Engineer: How does a nanobody grip a surface that mixes exposed hydrocarbon with charges of both signs? That is the problem at this largely helical site on the addiction module toxin RelE from Bifidobacterium eulemuris.

The target is: MVEVRFTPEFSADLARLSRWRVDYAREVRDVVADFLATDGCVPDSYGPHVLNKPGGCYNGCVEFHMGDDDVLVLYWRGRGFVRMVRICSHAELSACRFGVEWPRGDSANK

The starting nanobody, numbered sequentially along its chain, is: QVQLQESGGGLVQPGGSLRLSCAASGTISIIDLMGWYRQAPGKERELVASISSGGKANYAESVEGRFTISRDNVKNTLYLQMNSLKPEDTAMYYCRDIFRDSWGQGTQVTVSS

Computed backbone of the complex, before any changes:
Amino acid sequence: MVEVRFTPEFSADLARLSRWRVDYAREVRDVVADFLATDGCVPDSYGPHVLNKPGGCYNGCVEFHMGDDDVLVLYWRGRGFVRMVRICSHAELSACRFGVEWPRGDSANK
Amino acid sequence: QVQLQESGGGLVQPGGSLRLSCAASGTISIIDLMGWYRQAPGKERELVASISSGGKANYAESVEGRFTISRDNVKNTLYLQMNSLKPEDTAMYYCRDIFRDSWGQGTQVTVSS
């Protein structure tokens, strides 16, 4: 059994994701409940890898993604626990800047 | 908001059994991950068992084989069957909606010879 812990930032991110795409927010909760809470890791199909970009925020976290849409989930792997850290877009992660609402890729065209 | 109410605690002799219940109210959504925690006096609160909405259960090593977590998704009710109780199981037991970080007020379990 792996204890799951949440940051306030993750909880806010999950809420903003749910306001944009409730199906993605549900999938995140399912992955946490069925894989992270049991194994402390996610299936390879989610593309998990450790962040280690020079100058990057959240280095040391594991990042995985939802399908083809720009939804990244970050967690920290501890001893006997995981800490859910963030849900964000690639642009937000690269800028280390996170908004109140989910960023829309298509809104950049307006 | 989810409100959680535990029941079923009490005084029991070593080797006895108790069944805890946790009723959830205040929301109509399914609770994706629920857990039972316990806190003995002077100790940190610890997770003893969790269960997903799909029924996948996980247990702390200290209670595995003795405790069984279950849920009724229609009633939004979480259960903990506690068998072969030991004095070290004495604690306040709390249910939690893990994603919402909502806690019940707890039910006391005392295992005493």

Analyst: It has to cover nonpolar groups without leaving polar ones short of partners. Every structure and binding outcome here comes from computation, not measurement.

Engineer: The binder's F99, in CDR3, rests against the target's F6, L14, R29 and V32. What is the expected outcome of F99→L?

Analyst: Probably much diminished binding, so the starting design remains the running best. The variant has no reliable pose. Leucine is still hydrophobic, but it may be unable to fill the space that a broad, flat ring occupies.

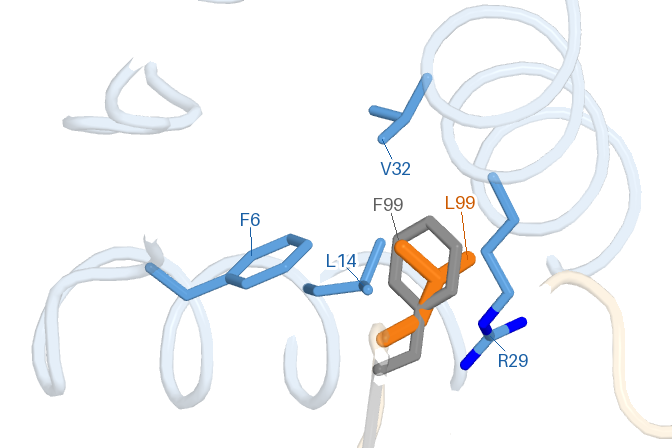
F99→L beside the target's F6, L14, R29 and V32, with the old side chain gray, the new one orange and target residues blue. These views use one predicted model apiece and draw its polar contacts as dashes; the text follows the consensus of the predictions, so the two can differ.

Engineer: The binder's S50, in CDR2, only grazes the target's M1. Suppose we introduce S50→N: what happens?

Analyst: Predicted binding increases, and this becomes the running best. N50 now lies against M1, so the longer, neutral side chain seems to close a gap that serine leaves.

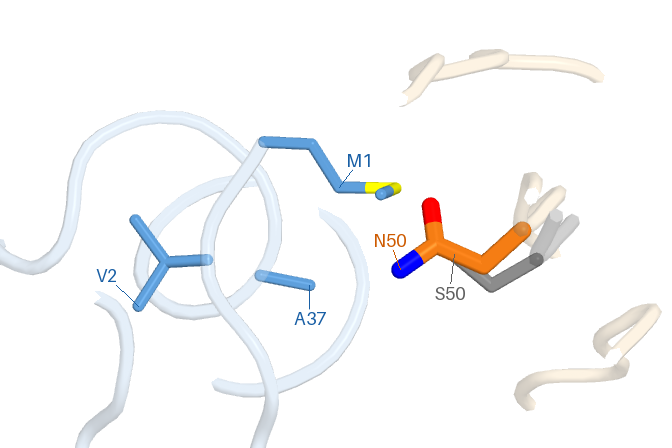
S50→N with the target's M1, V2 and A37.

Engineer: In that design, I98 in CDR3 just brushes the target's V4 and F6. Does I98→V bring stronger binding?

Analyst: No, predicted binding roughly matches the running best, and I98 stays. Valine sits against the target's F6, which suggests that either branched side chain can serve here.

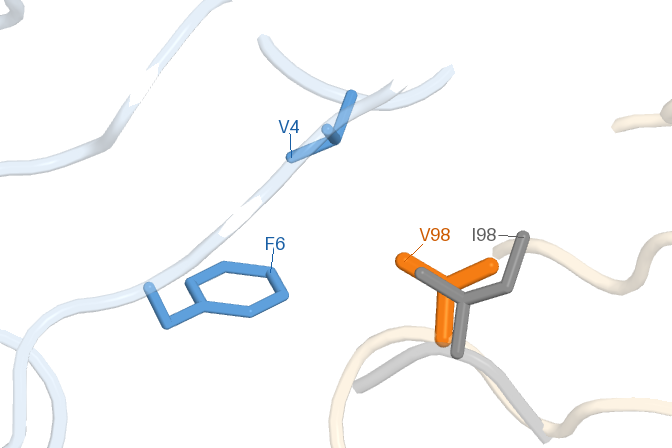
I98→V with the target's V4 and F6.

Engineer: N58 in CDR2 touches the target's M1 and T38 and hydrogen-bonds to T38. Is N58→H an improvement or a regression?

Analyst: A large predicted regression, with no dependable placement on the target. Histidine can form hydrogen bonds too, but its bulkier ring may not present them where the amide does.

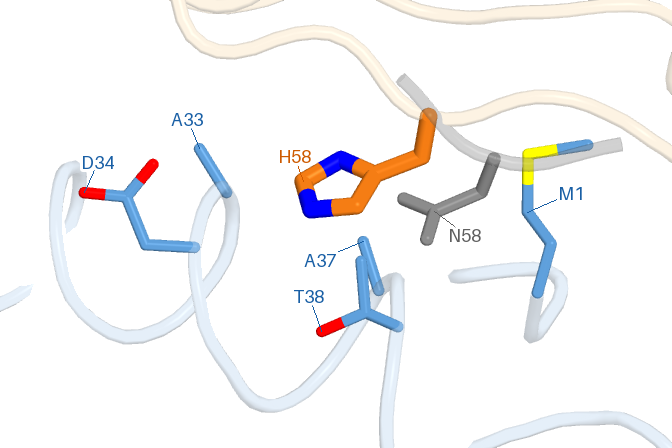
N58→H with the target's M1, A33, D34, A37 and T38.

Engineer: The binder's L33, in CDR1, covers the target's A33. What's L33→I likely to do to binding?

Analyst: Likely diminish it sharply, and the pose becomes uncertain. The size is unchanged, but isoleucine branches nearer the backbone, which could spoil the fit against the target's helix or reshape the binder's loop.

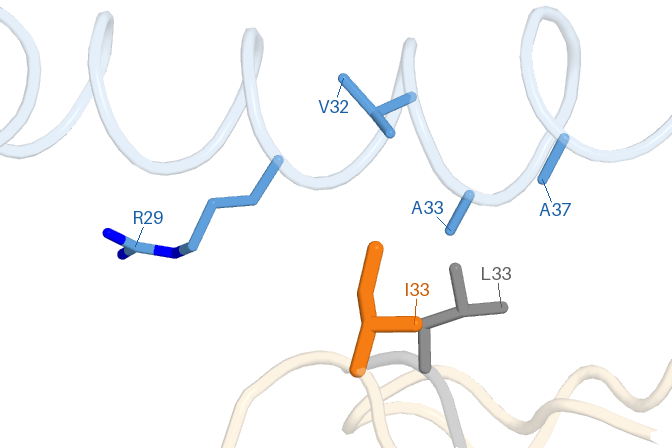
L33→I with the target's R29, V32, A33 and A37.

Engineer: K56 in CDR2 lies along the target's D34 and T38 and hydrogen-bonds to the backbone of D34. What should we expect from K56→T?

Analyst: Probably far weaker binding, again without a trustworthy pose. Threonine lacks both lysine's reach and its positive charge, and either could matter beside an aspartate.

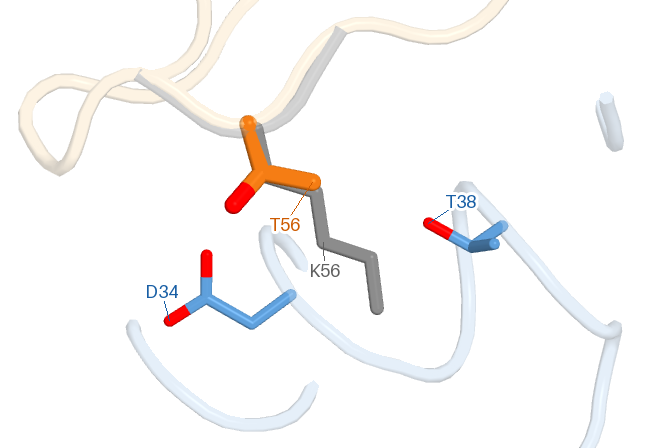
K56→T laid onto the earlier design's pose, with the target's D34 and T38.

Engineer: Also in CDR2, S52 touches the target's A33 and hydrogen-bonds to D34. Say we make S52→T: what follows?

Analyst: Modelled binding drops steeply. T52 still meets A33, but the hydrogen bond disappears, and the binder's K56 comes away from D34 and T38. The added methyl group may turn the hydroxyl aside and nudge the loop.

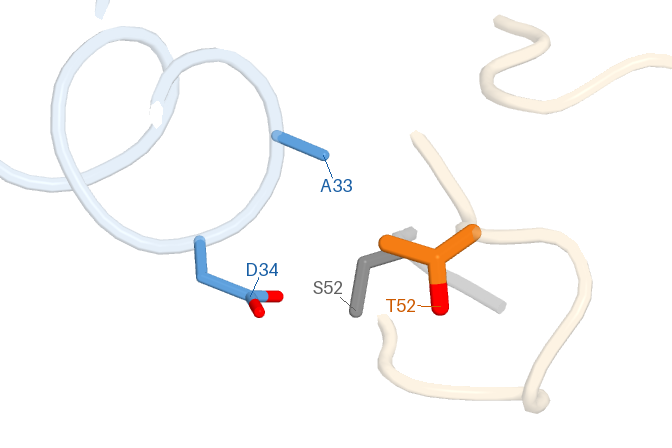
S52→T with the target's A33 and D34.

Engineer: G54, in the same loop, has no lasting contact with the target. Does G54→R strengthen binding?

Analyst: Yes, stronger binding is predicted, and the running best now carries S50→N/G54→R. R54 lies against the target's D30 and forms salt bridges with D30 and D34. A long, positive side chain appears well suited to these carboxylates, which sit a helical turn apart.

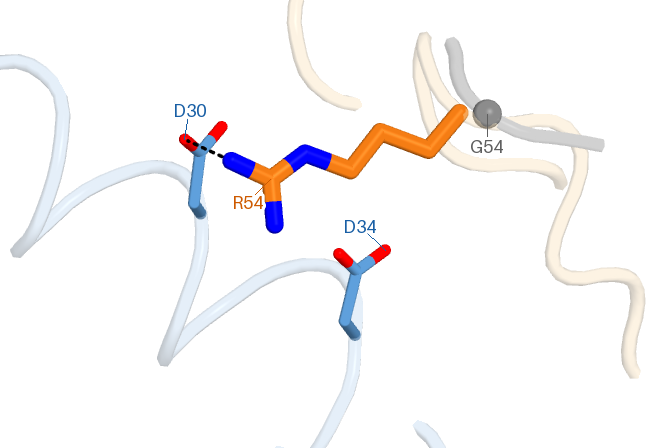
G54→R with the target's D30 and D34.

Engineer: Here the binder's S52 still touches A33 and hydrogen-bonds to D34. Is S52→H a step forward or back?

Analyst: A long step back in the predictions. H52 keeps the A33 contact but hydrogen-bonds to the target's D30 instead of D34. The binder's R54 stops packing against D30, and N50 leaves M1. As with threonine, extra bulk seems to unsettle the neighboring contacts.

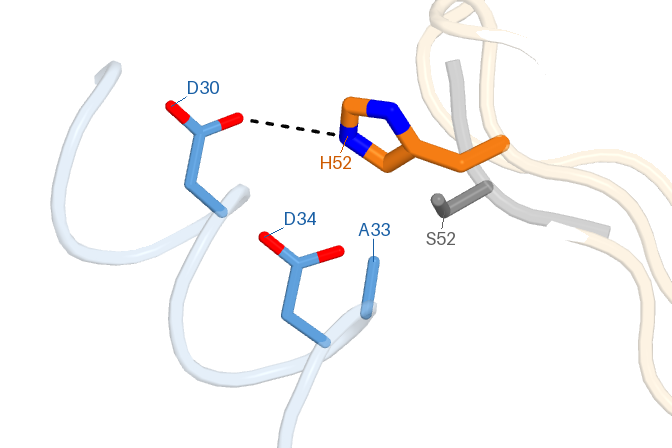
S52→H with the target's D30, A33 and D34.

Engineer: The binder's D32, in CDR1, rests on the target's R29 and forms a salt bridge with it, but is also near the like-charged D30. How is D32→E likely to affect binding?

Analyst: It likely weakens it, so D32 stays. E32 keeps the salt bridge and is no longer close to D30, yet the binder's N50 loses M1 and F99 loses L14. The longer side chain may hold its partner at the cost of shifting the nanobody.

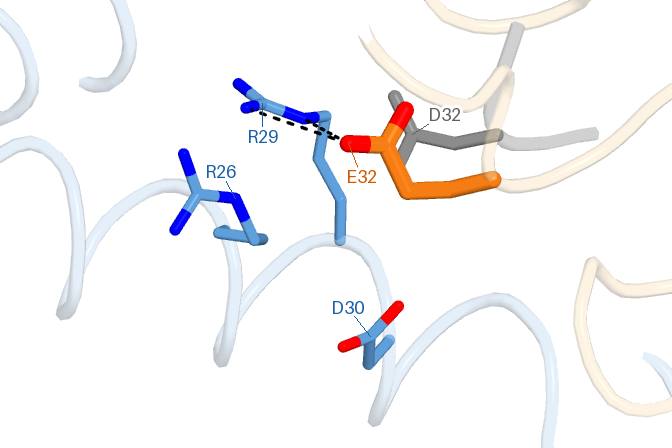
D32→E with the target's R26, R29 and D30.

Engineer: In the running best, the binder's K56 lies against D34 and T38. What is the expected result of K56→S?

Analyst: Probably greatly reduced binding. Serine hardly reaches either residue, and the binder's framework residue L47 loses the target's E3. Threonine and serine are both short and neutral, so they point to a need for length or charge without telling us which.

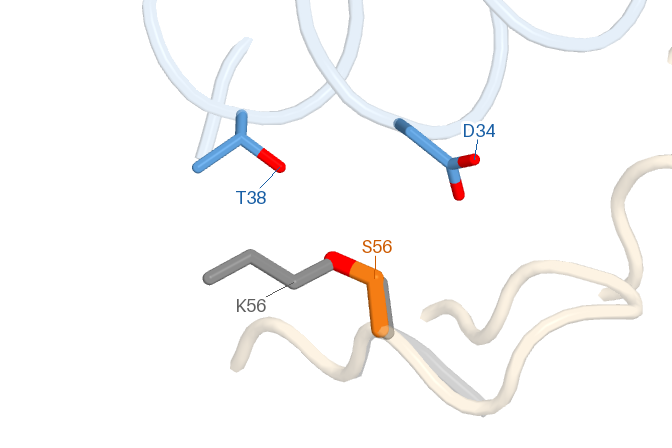
K56→S with the target's D34 and T38.

Engineer: The binder's N50 sits against the target's M1. If we introduce N50→D, what happens?

Analyst: Computed binding falls a long way, and no convincing pose emerges. Aspartate has nearly the same shape as asparagine, so the likely trouble is a negative charge, costly to shield from water beside methionine.

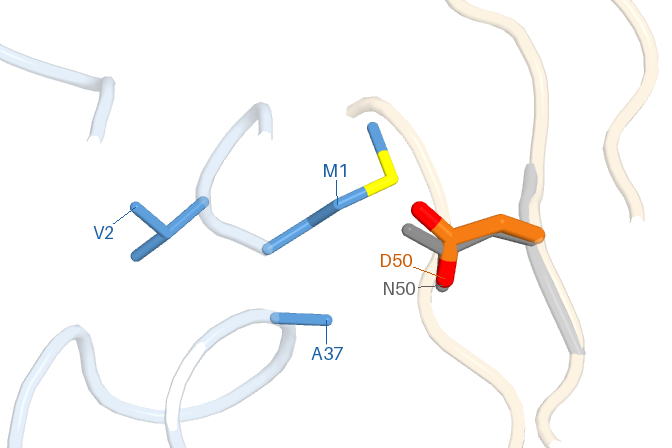
N50→D laid onto the earlier design's pose, with the target's M1, V2 and A37.

Engineer: Back to the binder's S52, with its A33 contact and hydrogen bond to D34. With R54 now present, does S52→T give stronger binding?

Analyst: No, predicted binding weakens greatly here too. T52 keeps A33 and loses the hydrogen bond, while the binder's R54 no longer packs against D30 and K56 leaves T38. The same loss in both backgrounds suggests that only a very small side chain reaches D34 without disturbing the loop.

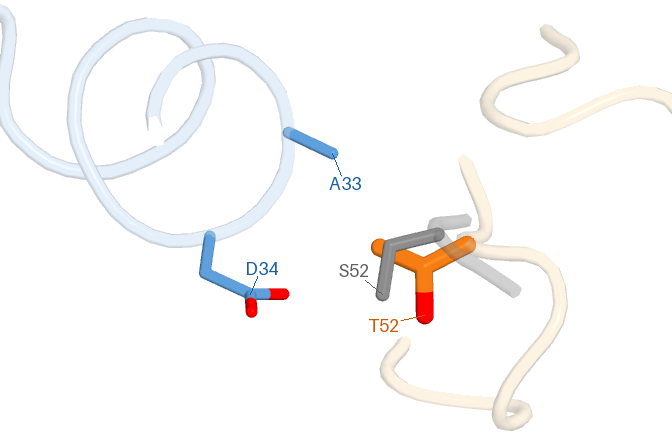
S52→T with the target's A33 and D34.

Engineer: Take the binder's N50 again, against the target's M1. Is N50→G an improvement or a regression?

Analyst: A severe predicted regression, with the binder's placement left uncertain. Glycine offers M1 no side chain and may loosen the backbone. Across serine, asparagine, aspartate and glycine, the position seems to favor some reach without a negative charge.

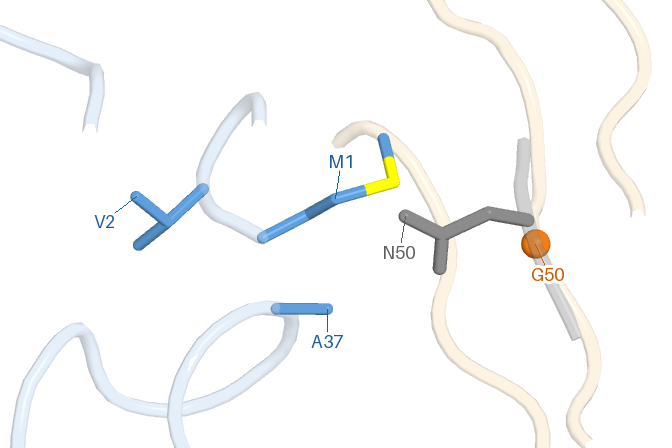
N50→G with the target's M1, V2 and A37.

Engineer: The binder's F99 still nestles among F6, L14, R29 and V32. What's F99→W likely to do?

Analyst: Likely reduce binding heavily, and the model settles on no clear pose. Tryptophan is aromatic but may be too large. Together with leucine, it suggests a space that selects for shape as well as hydrophobicity.

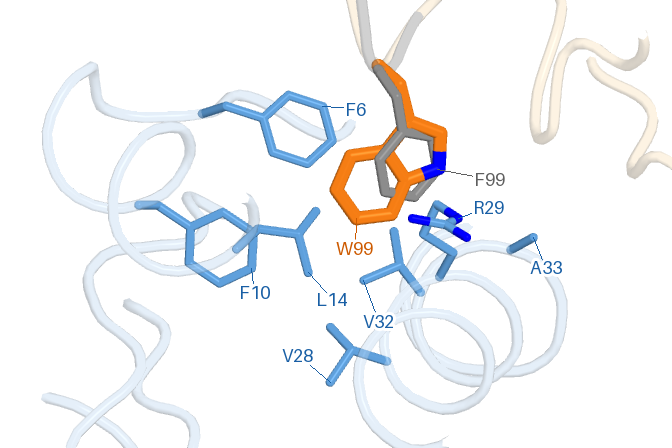
F99→W with the target's F6, F10, L14, V28, R29, V32 and A33.

Engineer: S53 in CDR2 makes no consistent contact with the target. What is the expected outcome of S53→R?

Analyst: Probably improved binding, and the substitution joins the running best. R53 forms a salt bridge with the target's D30 and lies against R26. That brings positive charges close together, but the attraction to D30 and the added packing appear to outweigh the repulsion.

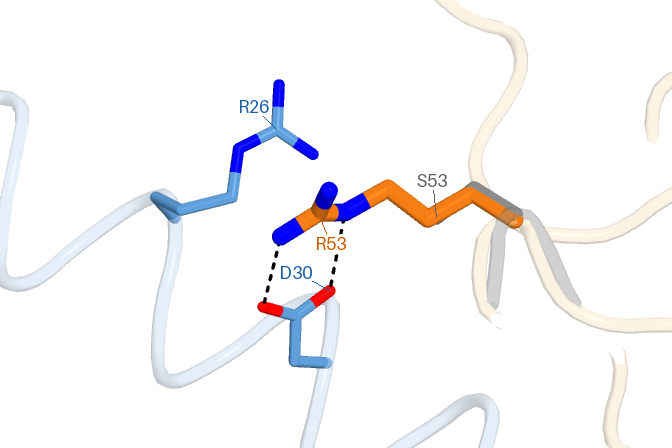
S53→R with the target's R26 and D30.

Engineer: Suppose we now make F99→I, replacing the ring that touches the target's F6, L14, R29 and V32. What happens?

Analyst: Predicted binding decreases sharply, so F99 stays. Isoleucine keeps R29 and V32 but loses F6 and L14. Elsewhere, the binder's Y37 meets the target's E3 and its R96 hydrogen-bonds to the backbone of V4, while S52 loses both A33 and D34. The nanobody seems to shift without the ring, and the new contacts do not make up the loss.

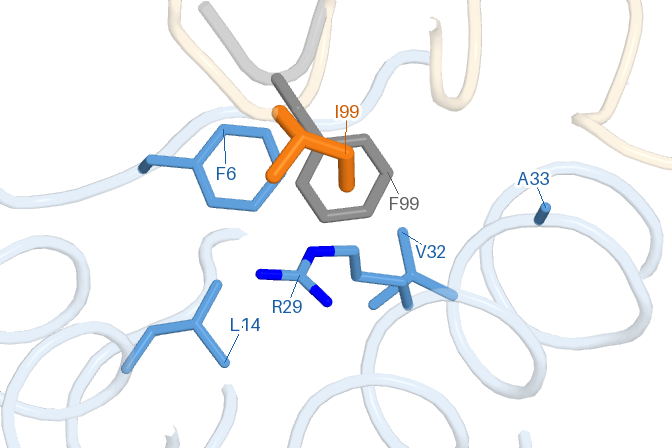
F99→I with the target's F6, L14, R29, V32 and A33.

Engineer: Which design is best overall?

Analyst: The one carrying S50→N/S53→R/G54→R, all in CDR2. It is predicted to bind far better than the start, with a confidently modelled interface.

Its sequence is: QVQLQESGGGLVQPGGSLRLSCAASGTISIIDLMGWYRQAPGKERELVANISRRGKANYAESVEGRFTISRDNVKNTLYLQMNSLKPEDTAMYYCRDIFRDSWGQGTQVTVSS

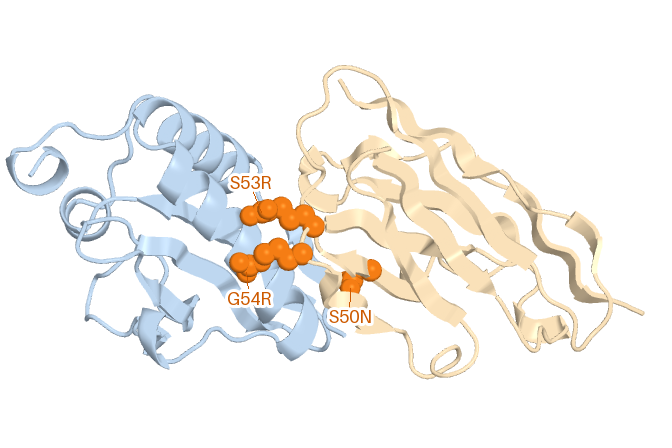
The whole final complex, with the target pale blue, the binder pale orange and the side chains that differ from the start as orange spheres.

Engineer: So what does this target want from a binder?

Analyst: The predictions favor closely fitted side chains, supported by positive charge facing the target's aspartates. For packing, they prefer phenylalanine at binder position 99, against the target's F6, L14, R29 and V32, and leucine at 33, over A33. Asparagines at 50 and 58 cover the target's M1, with N58 also hydrogen-bonding to T38. Position 98 accepts isoleucine or valine.

Around the target's D30 and D34, they favor a small serine at binder position 52 for the hydrogen bond, arginines at 53 and 54 for salt bridges, and a long lysine at 56 reaching T38. At 32 they prefer aspartate, which in the final model pairs with the target's R26 and R29.

They disfavor a larger or nonaromatic replacement at 99, extra bulk at 52 or 58, short neutral residues at 56, and aspartate or glycine at 50. Even mild-looking changes, such as isoleucine at 33 or glutamate at 32, are expected to cost binding.